# A Minibinder at the Surface of Petrolisthes Gag

The target was the Gag protein from Petrolisthes, possibly a single domain of it.

Target sequence: MAHASLPPPGPLLLTAEGWKKFQFEWENYLEGAELTKKPSRVKTAYFLAFCGAAAQERYKSFTWGQEDDKHDIEKILKKFKEELMPTENRCIERFVFNTRQQQPGEPVAEFVADLRRLASTCQFEKLTPENINEELILGKLVCGLPDSAVRHRLLEEGNNLTLDKAITIVQCAEQVAQHSRVLASENTESCTASASVSAVK

Starting binder: SSAEERERRMLEYARSDDPVGRRLAEALRTGTDPDELIEVLRELFSRAMRKGFSSAEAQFILSEKLLAALER

Predicted structure:
């Protein structure tokens, strides 16, 4: 039987931050109340009880491929996740994850907790045997570039960035830099002029 | 203490028998349309708020009402 010692999750605020908070609290609640193995219909009832009015109204407006889908807690949570979690740029998130260093005096438990939090937006679940080598090389390339302007240019590509595209962009930047030093016949400032963006960390 | 009295009131209300709680149990047993389930849950939440419970207390009350409904 469900055990009521854990607090129920707070309402699902319809933002990316609200989704992350609700998902964490929801998963903890299901475990603590021994609901993890209950039928999907039962879990849906608990979700609807706790998610709050805004999420209830959004739920009522979803369309479903099959009539029974609206009782499927996993499909319900998937719809909310897809709507509320914009796809983060995995290259930015992985860069932040890979460059995180333990601070002086920081306990390892706190360091690992922060690493787990950072990893949650890195889209590591999308790594497959077919793509993992190229994805890891891409992450190392982004971290290893000495020129922050070139790194910024890579990160502007968003989640469409592949290793092949990254190599092409870096090679182009190398050629433009060399060409500018020995310029004889063309103005080549277009790459930098169109990127008049404030310095950002 | 005041906090102990507030918790006692909350638990007593959460475990009370009422017609809307019986509607919840029926909705869970028959697998009704989620829209109907939402209306029952909103009524239970609204009734708890009208009794002066906080939003967090109302959510706890709902969890207890769901537990009771599942035990039937």
């Amino acid at each position: 039987m469900a055990h009521a010692s854990l607090p129920p999750p707070g309402p699902l605020l319809l933002t990316a931050e609200g989704w992350k908070k609700f998902q964490f609290e929801w998963e903890n609640y299901l475990e603590g109340a021994e609901l993890t193995k209950k039928p999907s219909r039962v879990k849906t009832a608990y979700f609807l009880a706790f998610c709050g009015a805004a999420a209830q109204e959004r739920y009522k407006s979803f369309t479903w491929g099959q009539e029974d889908d609206k009782h499927d807690i996993e499909k319900i949570l998937k719809k909310f996740k897809e709507e509320l979690m914009p796809t983060e740029n995995r290259c930015i998130e992985r860069f932040v994850f890979n460059t995180r260093q333990q601070q002086p005096g920081e306990p390892v438990a706190e360091f690992v907790a922060d690493l787990r939090r950072l990893a949650s937006t890195c889209q590591f679940e999308k790594l497959t045997p077919e793509n993992i080598n190229e994805e890891l090389i891409l992450g190392k390339l982004v971290c290893g570039l000495p020129d922050s302007a070139v790194r910024h240019r890579l990160l502007e590509e968003g989640n469409n960035l592949t290793l092949d595209k990254a190599i092409t962009i870096v090679q182009c930047a190398e050629q433009v830099a060399q060409h500018s030093r020995v310029l004889a016949s063309e103005n080549t400032e277009s790459c930098t002029a169109s990127a008049s963006v404030s310095a950002v960390k | 203490s005041s906090a102990e009295e507030r918790e006692r009131r909350m638990l007593e209300y959460a475990r009370s028998d009422d017609p809307v709680g019986r509607r919840l149990a029926e909705a869970l047993r028959t697998g009704t349309d989620p829209d109907e389930l939402i209306e029952v849950l909103r009524e239970l939440f609204s009734r708890a708020m009208r009794k002066g419970f906080s939003s967090a207390e109302a959510q706890f009350i709902l969890s207890e009402k769901l537990l009771a409904a599942l035990e039937r």

All structures and binding effects described here came from prediction rather than measurement.

## Helix 3 and the preceding loop

Pro34Met, in helix 3 of the binder, strengthened predicted binding. Both proline and methionine rested against the target's Tyr59, Lys70 and His71, so the longer, flexible side chain may simply have fitted the same patch better. This variant became the template, the design on which further mutations were made.

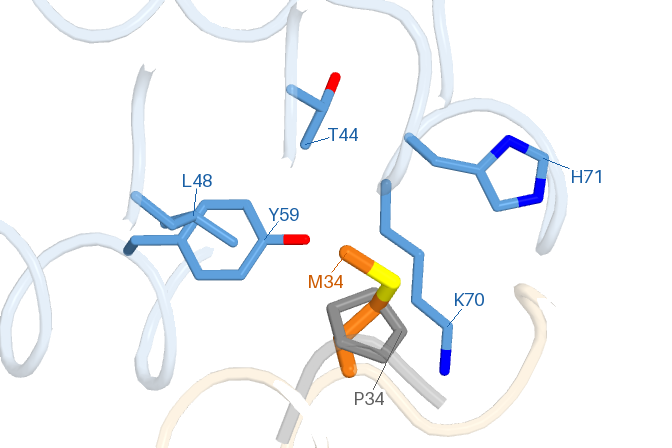
Pro34Met near target Tyr59, Lys70 and His71, with the old side chain in gray, the new one in orange and target residues in blue. Here and below, any dashes link polar atoms that lie close in one sampled model; a bond that most other predictions lack is treated as absent in the text.

Glu36Asp + Arg42Ala was expected to weaken binding. Neither acid at position 36 made a lasting contact. The binder's Arg42, however, had formed a hydrogen bond with target Gln56 and a salt bridge with Glu57. Alanine offered neither, which probably explained the decline, and the template was retained.

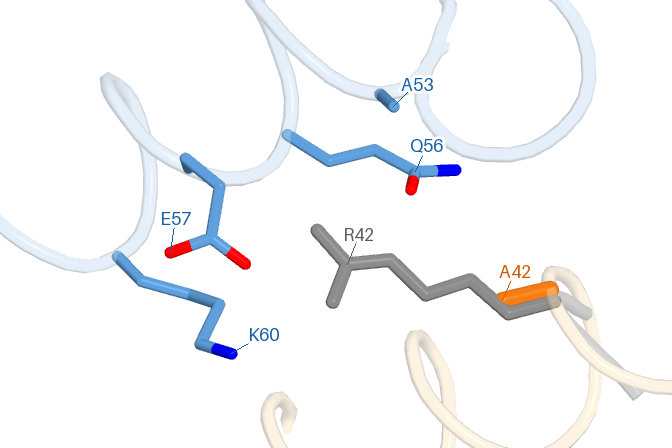
Arg42Ala beside target Gln56, Glu57 and Lys60.

Set against the template, Thr32Asp + Arg42Gln was superior in predicted binding. In the binder's loop, Thr32 had only grazed target Lys70, whereas aspartate formed a backbone hydrogen bond with it and a salt bridge with target Arg41. Gln42 gave up the bridge to target Glu57 but kept the hydrogen bond to Gln56, and no longer placed a positive charge near Lys60. Either mutation could have supplied the gain, and both entered the template.

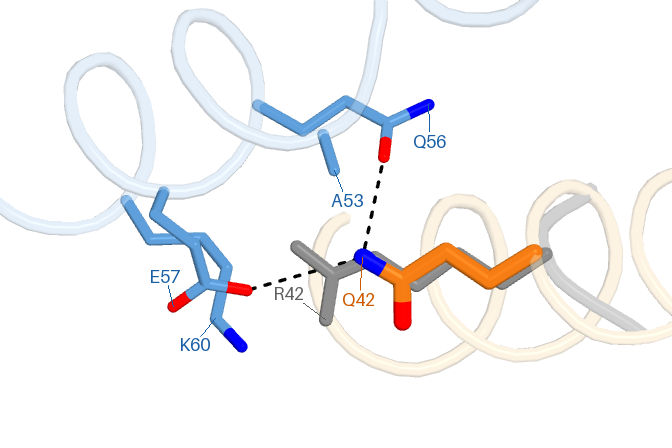
Arg42Gln with target Gln56, Glu57 and Lys60.

## Position 59 and sites in helix 3

For Gln42Glu + Gln59Glu, the model indicated severely impaired binding. In the template, Gln59 of helix 4 touched target Pro8 and hydrogen-bonded to the backbone of Phe50. The variant could not be placed reliably on the target. Glutamate lacks the hydrogen-bond donor of glutamine, and at position 42 it might also have been repelled by target Glu57. The pair was dropped.

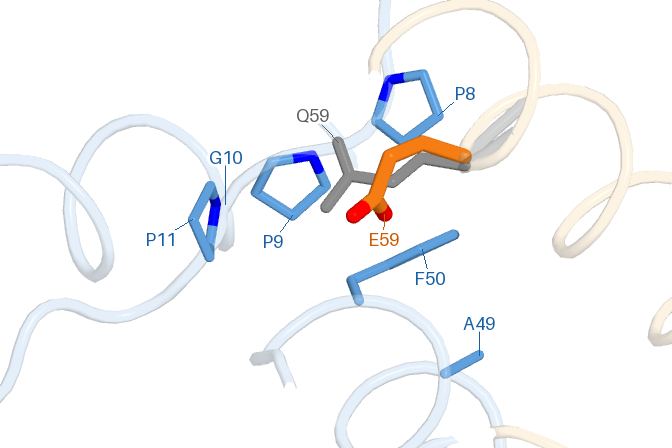
Gln59Glu laid onto the earlier pose, near target Pro8, Pro9, Gly10 and Phe50.

Asp35Lys + Gln59Ile was predicted to make the complex much less stable, and was discarded. Position 35 only brushed target Lys60 in either form, although lysine brought a like charge toward it. Ile59 touched target Pro8 and Phe50 but could not make the hydrogen bond, suggesting that nonpolar contact was a poor substitute. The salt bridge between binder Asp32 and target Arg41 also disappeared.

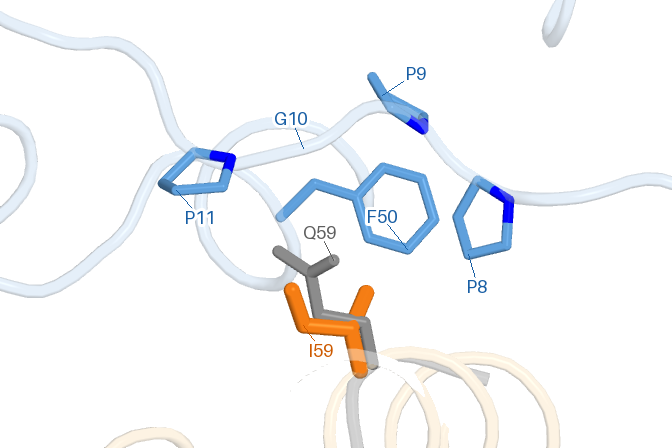
Gln59Ile beside target Pro8, Pro9, Gly10 and Phe50.

With Leu41Phe + Gln59Tyr, the binder was expected to bind less tightly. Phe41 kept leucine's contacts with target Leu48 and Ala49 and also reached Ala45. Tyr59 lay against target Pro8 and Phe50 without the hydrogen bond. That loss, or crowding by either ring, may have outweighed the added contact, and the template stayed in place.

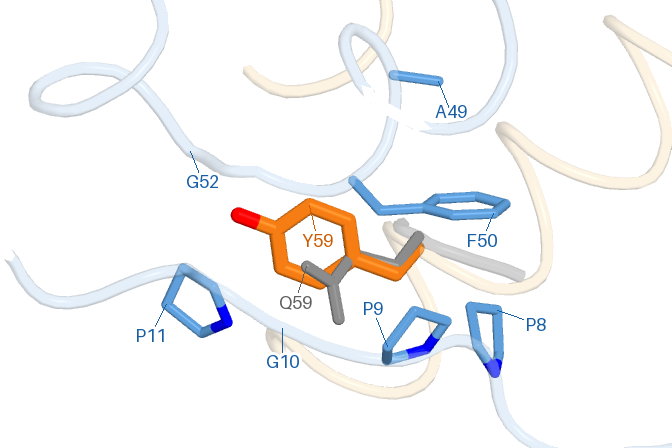
Gln59Tyr with target Pro8, Pro9, Ala49 and Phe50.

## The middle of helix 4

Leu62Phe + Ser63Thr greatly weakened predicted binding, and the binder adopted a different pose. Leu62 had sat against target Ala49, and Ser63 against Phe50. In the new arrangement, Phe62 spread across target Ala45, Tyr46 and Ala49, while Thr63 hydrogen-bonded to Tyr46. The shift suggested that the original fit could not accommodate the extra bulk, and neither mutation was kept.

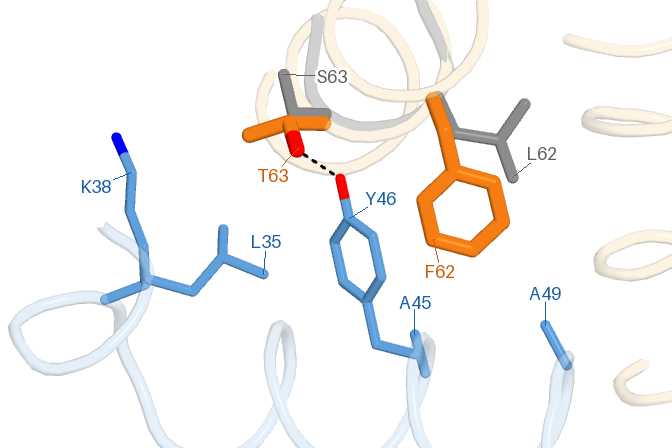
Leu62Phe + Ser63Thr near target Ala45, Tyr46 and Ala49, with the old binder laid onto the new pose.

Leu66Pro was expected to weaken binding drastically and was rejected. Leucine had covered target Ala45 and Tyr46, whereas the variant yielded no dependable complex. Proline lacks the backbone amide hydrogen that a helix needs, so it probably distorted helix 4 as well as shortening the side chain.

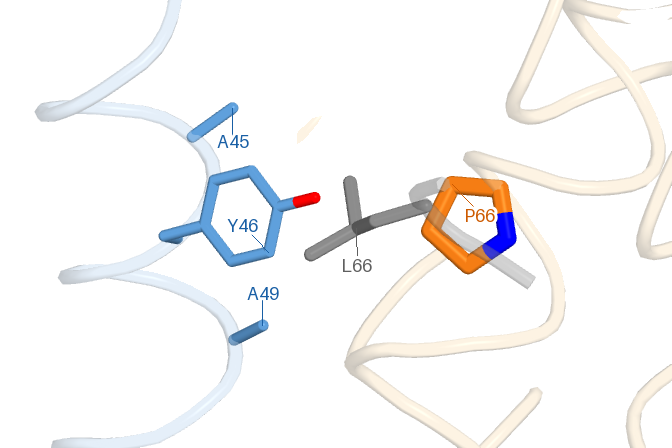
Leu66Pro laid onto the earlier pose, near target Ala45, Tyr46 and Ala49.

## The loop and helices 1 and 3

Compared with the template, Gly31Gln + Ile38Phe was far inferior in predicted binding. The backbone of Gly31 had hydrogen-bonded to target Arg41, and Ile38 had nestled among target Leu48, Gln56, Tyr59 and Lys60. The variant's position on the target was uncertain. The loop may have needed glycine's flexibility, or the ring may have overfilled isoleucine's site; both mutations were set aside.

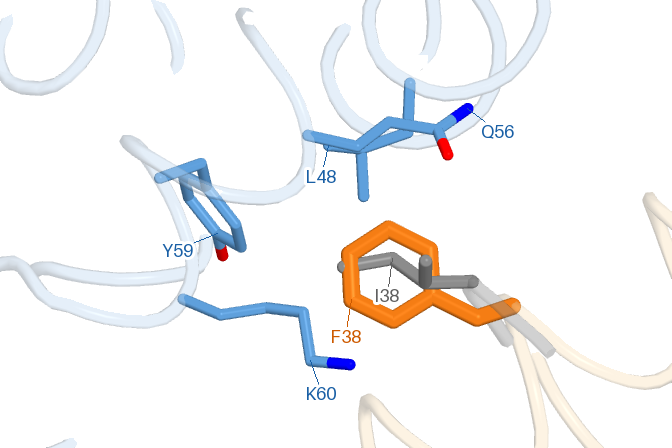
Ile38Phe among target Leu48, Gln56, Tyr59 and Lys60.

For Arg15Ala, in helix 1, the model indicated essentially unaltered binding, and the template was kept. Neither residue engaged the target steadily. The salt bridge from binder Asp32 to target Arg41 was absent here too, which hinted that it was not essential.

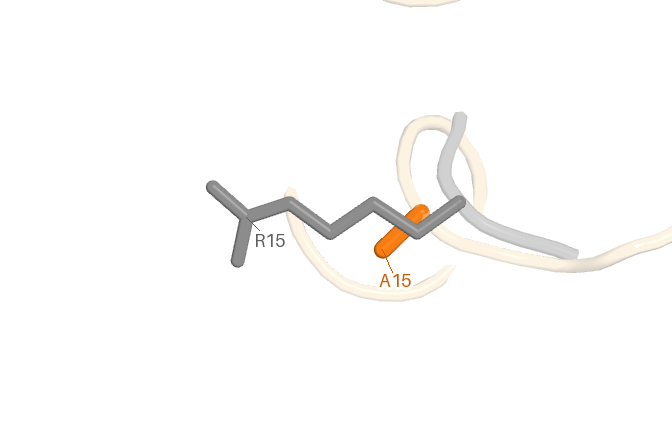
Arg15Ala, with no target residue close enough to be drawn.

Asp32Glu + Ile38Ala was predicted to leave the complex much less stable. No convincing binding geometry emerged, and the variant was abandoned. Glutamate preserved the loop's charge, although at a longer reach, while alanine removed most of the side chain that had met target Leu48, Gln56, Tyr59 and Lys60. The lost packing seemed the likelier cause, but it was not tested alone.

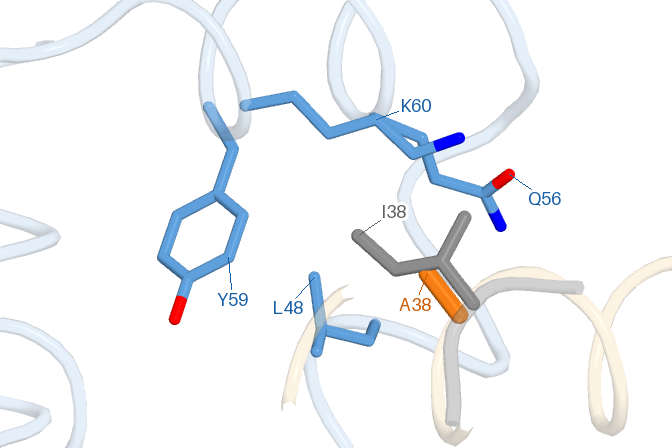
Ile38Ala with target Leu48, Gln56, Tyr59 and Lys60.

## Helix 4 from position 59 to 66

With Leu62Gly, the binder was expected to bind far less tightly, and it could not be positioned with confidence. Glycine left nothing to cover target Ala49 and tends to destabilize helices, either of which could have accounted for the result. Leucine was retained.

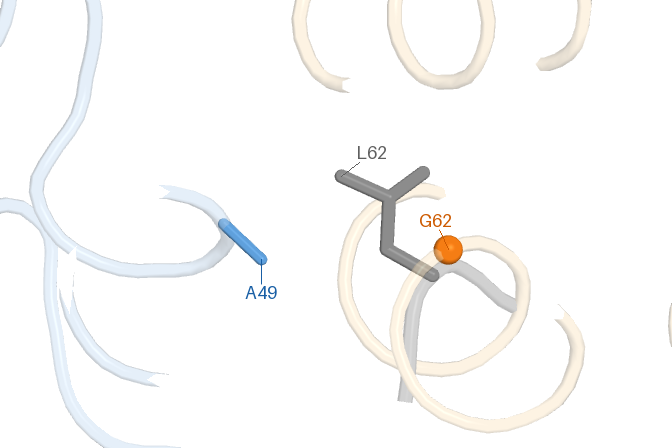
Leu62Gly laid onto the earlier pose, opposite target Ala49.

Gln59Arg + Leu66Ile strengthened predicted binding. Arg59 lay along target Pro8, Gly10 and Phe50, and exchanged the hydrogen bond to Phe50 for bonds to the backbone of Pro9 and Gly10. Its length and donor-rich tip plausibly suited the carbonyls of this loop. Ile66 kept target Tyr46 but lost Ala45, while Tyr46 gained contact with binder Ser63 and lost it with binder Leu70. The separate contributions were unresolved, and both mutations joined the template.

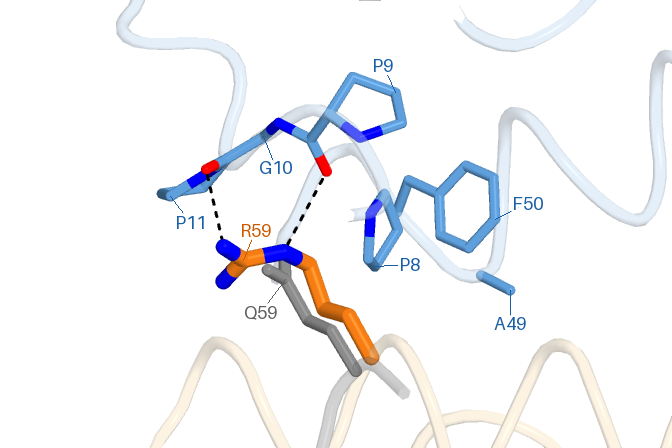
Gln59Arg beside target Pro8, Pro9, Gly10 and Phe50.

Arg59Trp, on this new template, was expected to weaken binding sharply. No reliable complex was obtained, and arginine stayed. Tryptophan has a hydrogen-bond donor, but it is fixed in a rigid ring that probably could not reach the target backbone as arginine had.

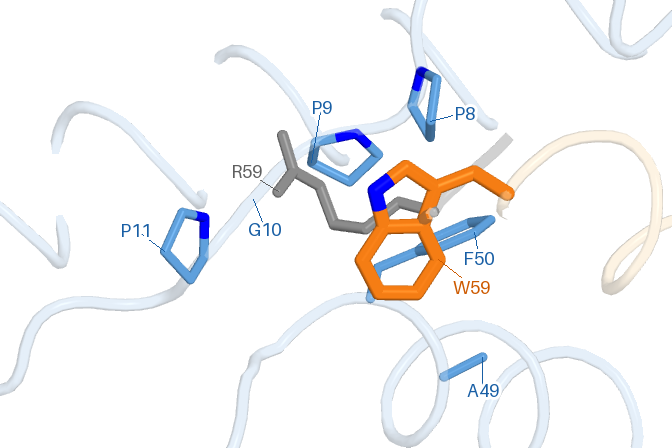
Arg59Trp near target Pro8, Pro9, Gly10 and Phe50.

Set against the template, Ser63Trp was far inferior in predicted binding and was not adopted. Tryptophan kept serine's contacts with target Tyr46 and Phe50 and added His3 and Tyr29. These contacts did not explain the decline, although a large ring in a space suited to serine may have strained the fit.

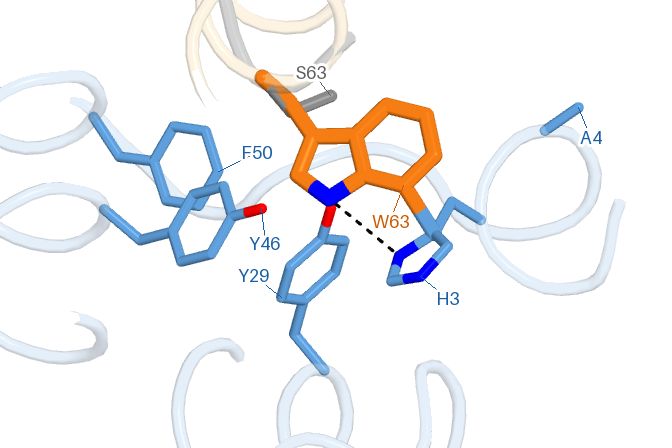
Ser63Trp among target His3, Tyr29, Tyr46 and Phe50.

For Glu7Lys + Leu62Met, the model indicated about the same binding, so the template stood. Glu7 in helix 1 had only skimmed target His3, and lysine made no persistent contact. Met62 met target Ala49 just as leucine had, consistent with a preference for a medium-sized nonpolar side chain.

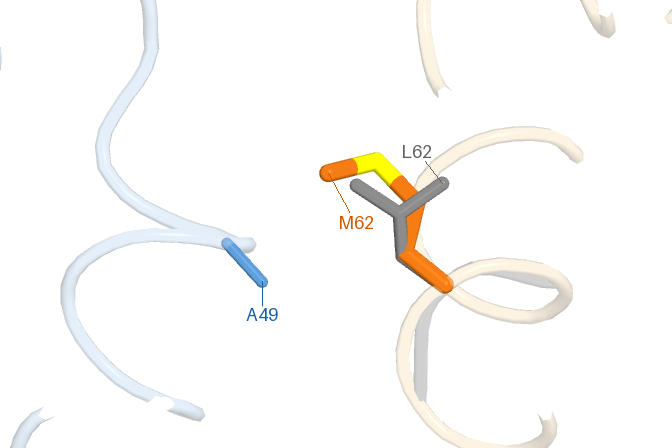
Leu62Met opposite target Ala49.

## The assembled interface

The best design carried Thr32Asp + Pro34Met + Arg42Gln + Gln59Arg + Leu66Ile. Its predicted binding was far better than that of the starting binder, and its interface was modelled with confidence.

Final binder: SSAEERERRMLEYARSDDPVGRRLAEALRTGDDMDELIEVLQELFSRAMRKGFSSAEARFILSEKILAALER

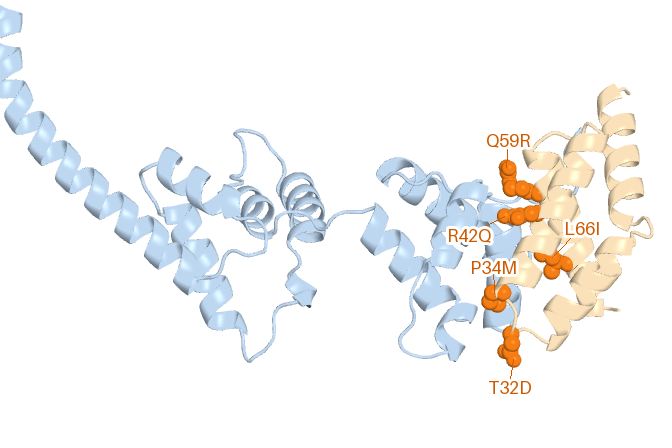
The whole final complex, with the target in pale blue, the binder in pale orange and side chains that differ from the start as orange spheres.

The predictions favored moderately sized nonpolar side chains on binder helices 3 and 4. Met34, the only improvement isolated by a single mutation, met target Tyr59, Lys70 and His71. Ile38 sat by target Leu48 and Tyr59, while Leu37, Leu41 and leucine or methionine at 62 covered the target's Ala45, Leu48 and Ala49. Ile66 and the small Ser63 lay against target Tyr46, and Leu70 against Val42.

Around this core, the favored designs placed Gly31 and Asp32 toward target Arg41, a glutamine at 42 toward target Gln56, and a flexible hydrogen-bond donor at 59, preferably arginine, toward the target backbone at Pro9 and Gly10. The mutations tried in helix 1 mattered little.

The predictions disfavored tryptophan at binder positions 59 and 63, glycine at 62 and proline at 66. On the weaker evidence of paired mutations, they also argued against aromatic rings at 38, 41 and 62, alanine at 38 or 42, glutamate at 42, and glutamate, isoleucine or tyrosine at 59.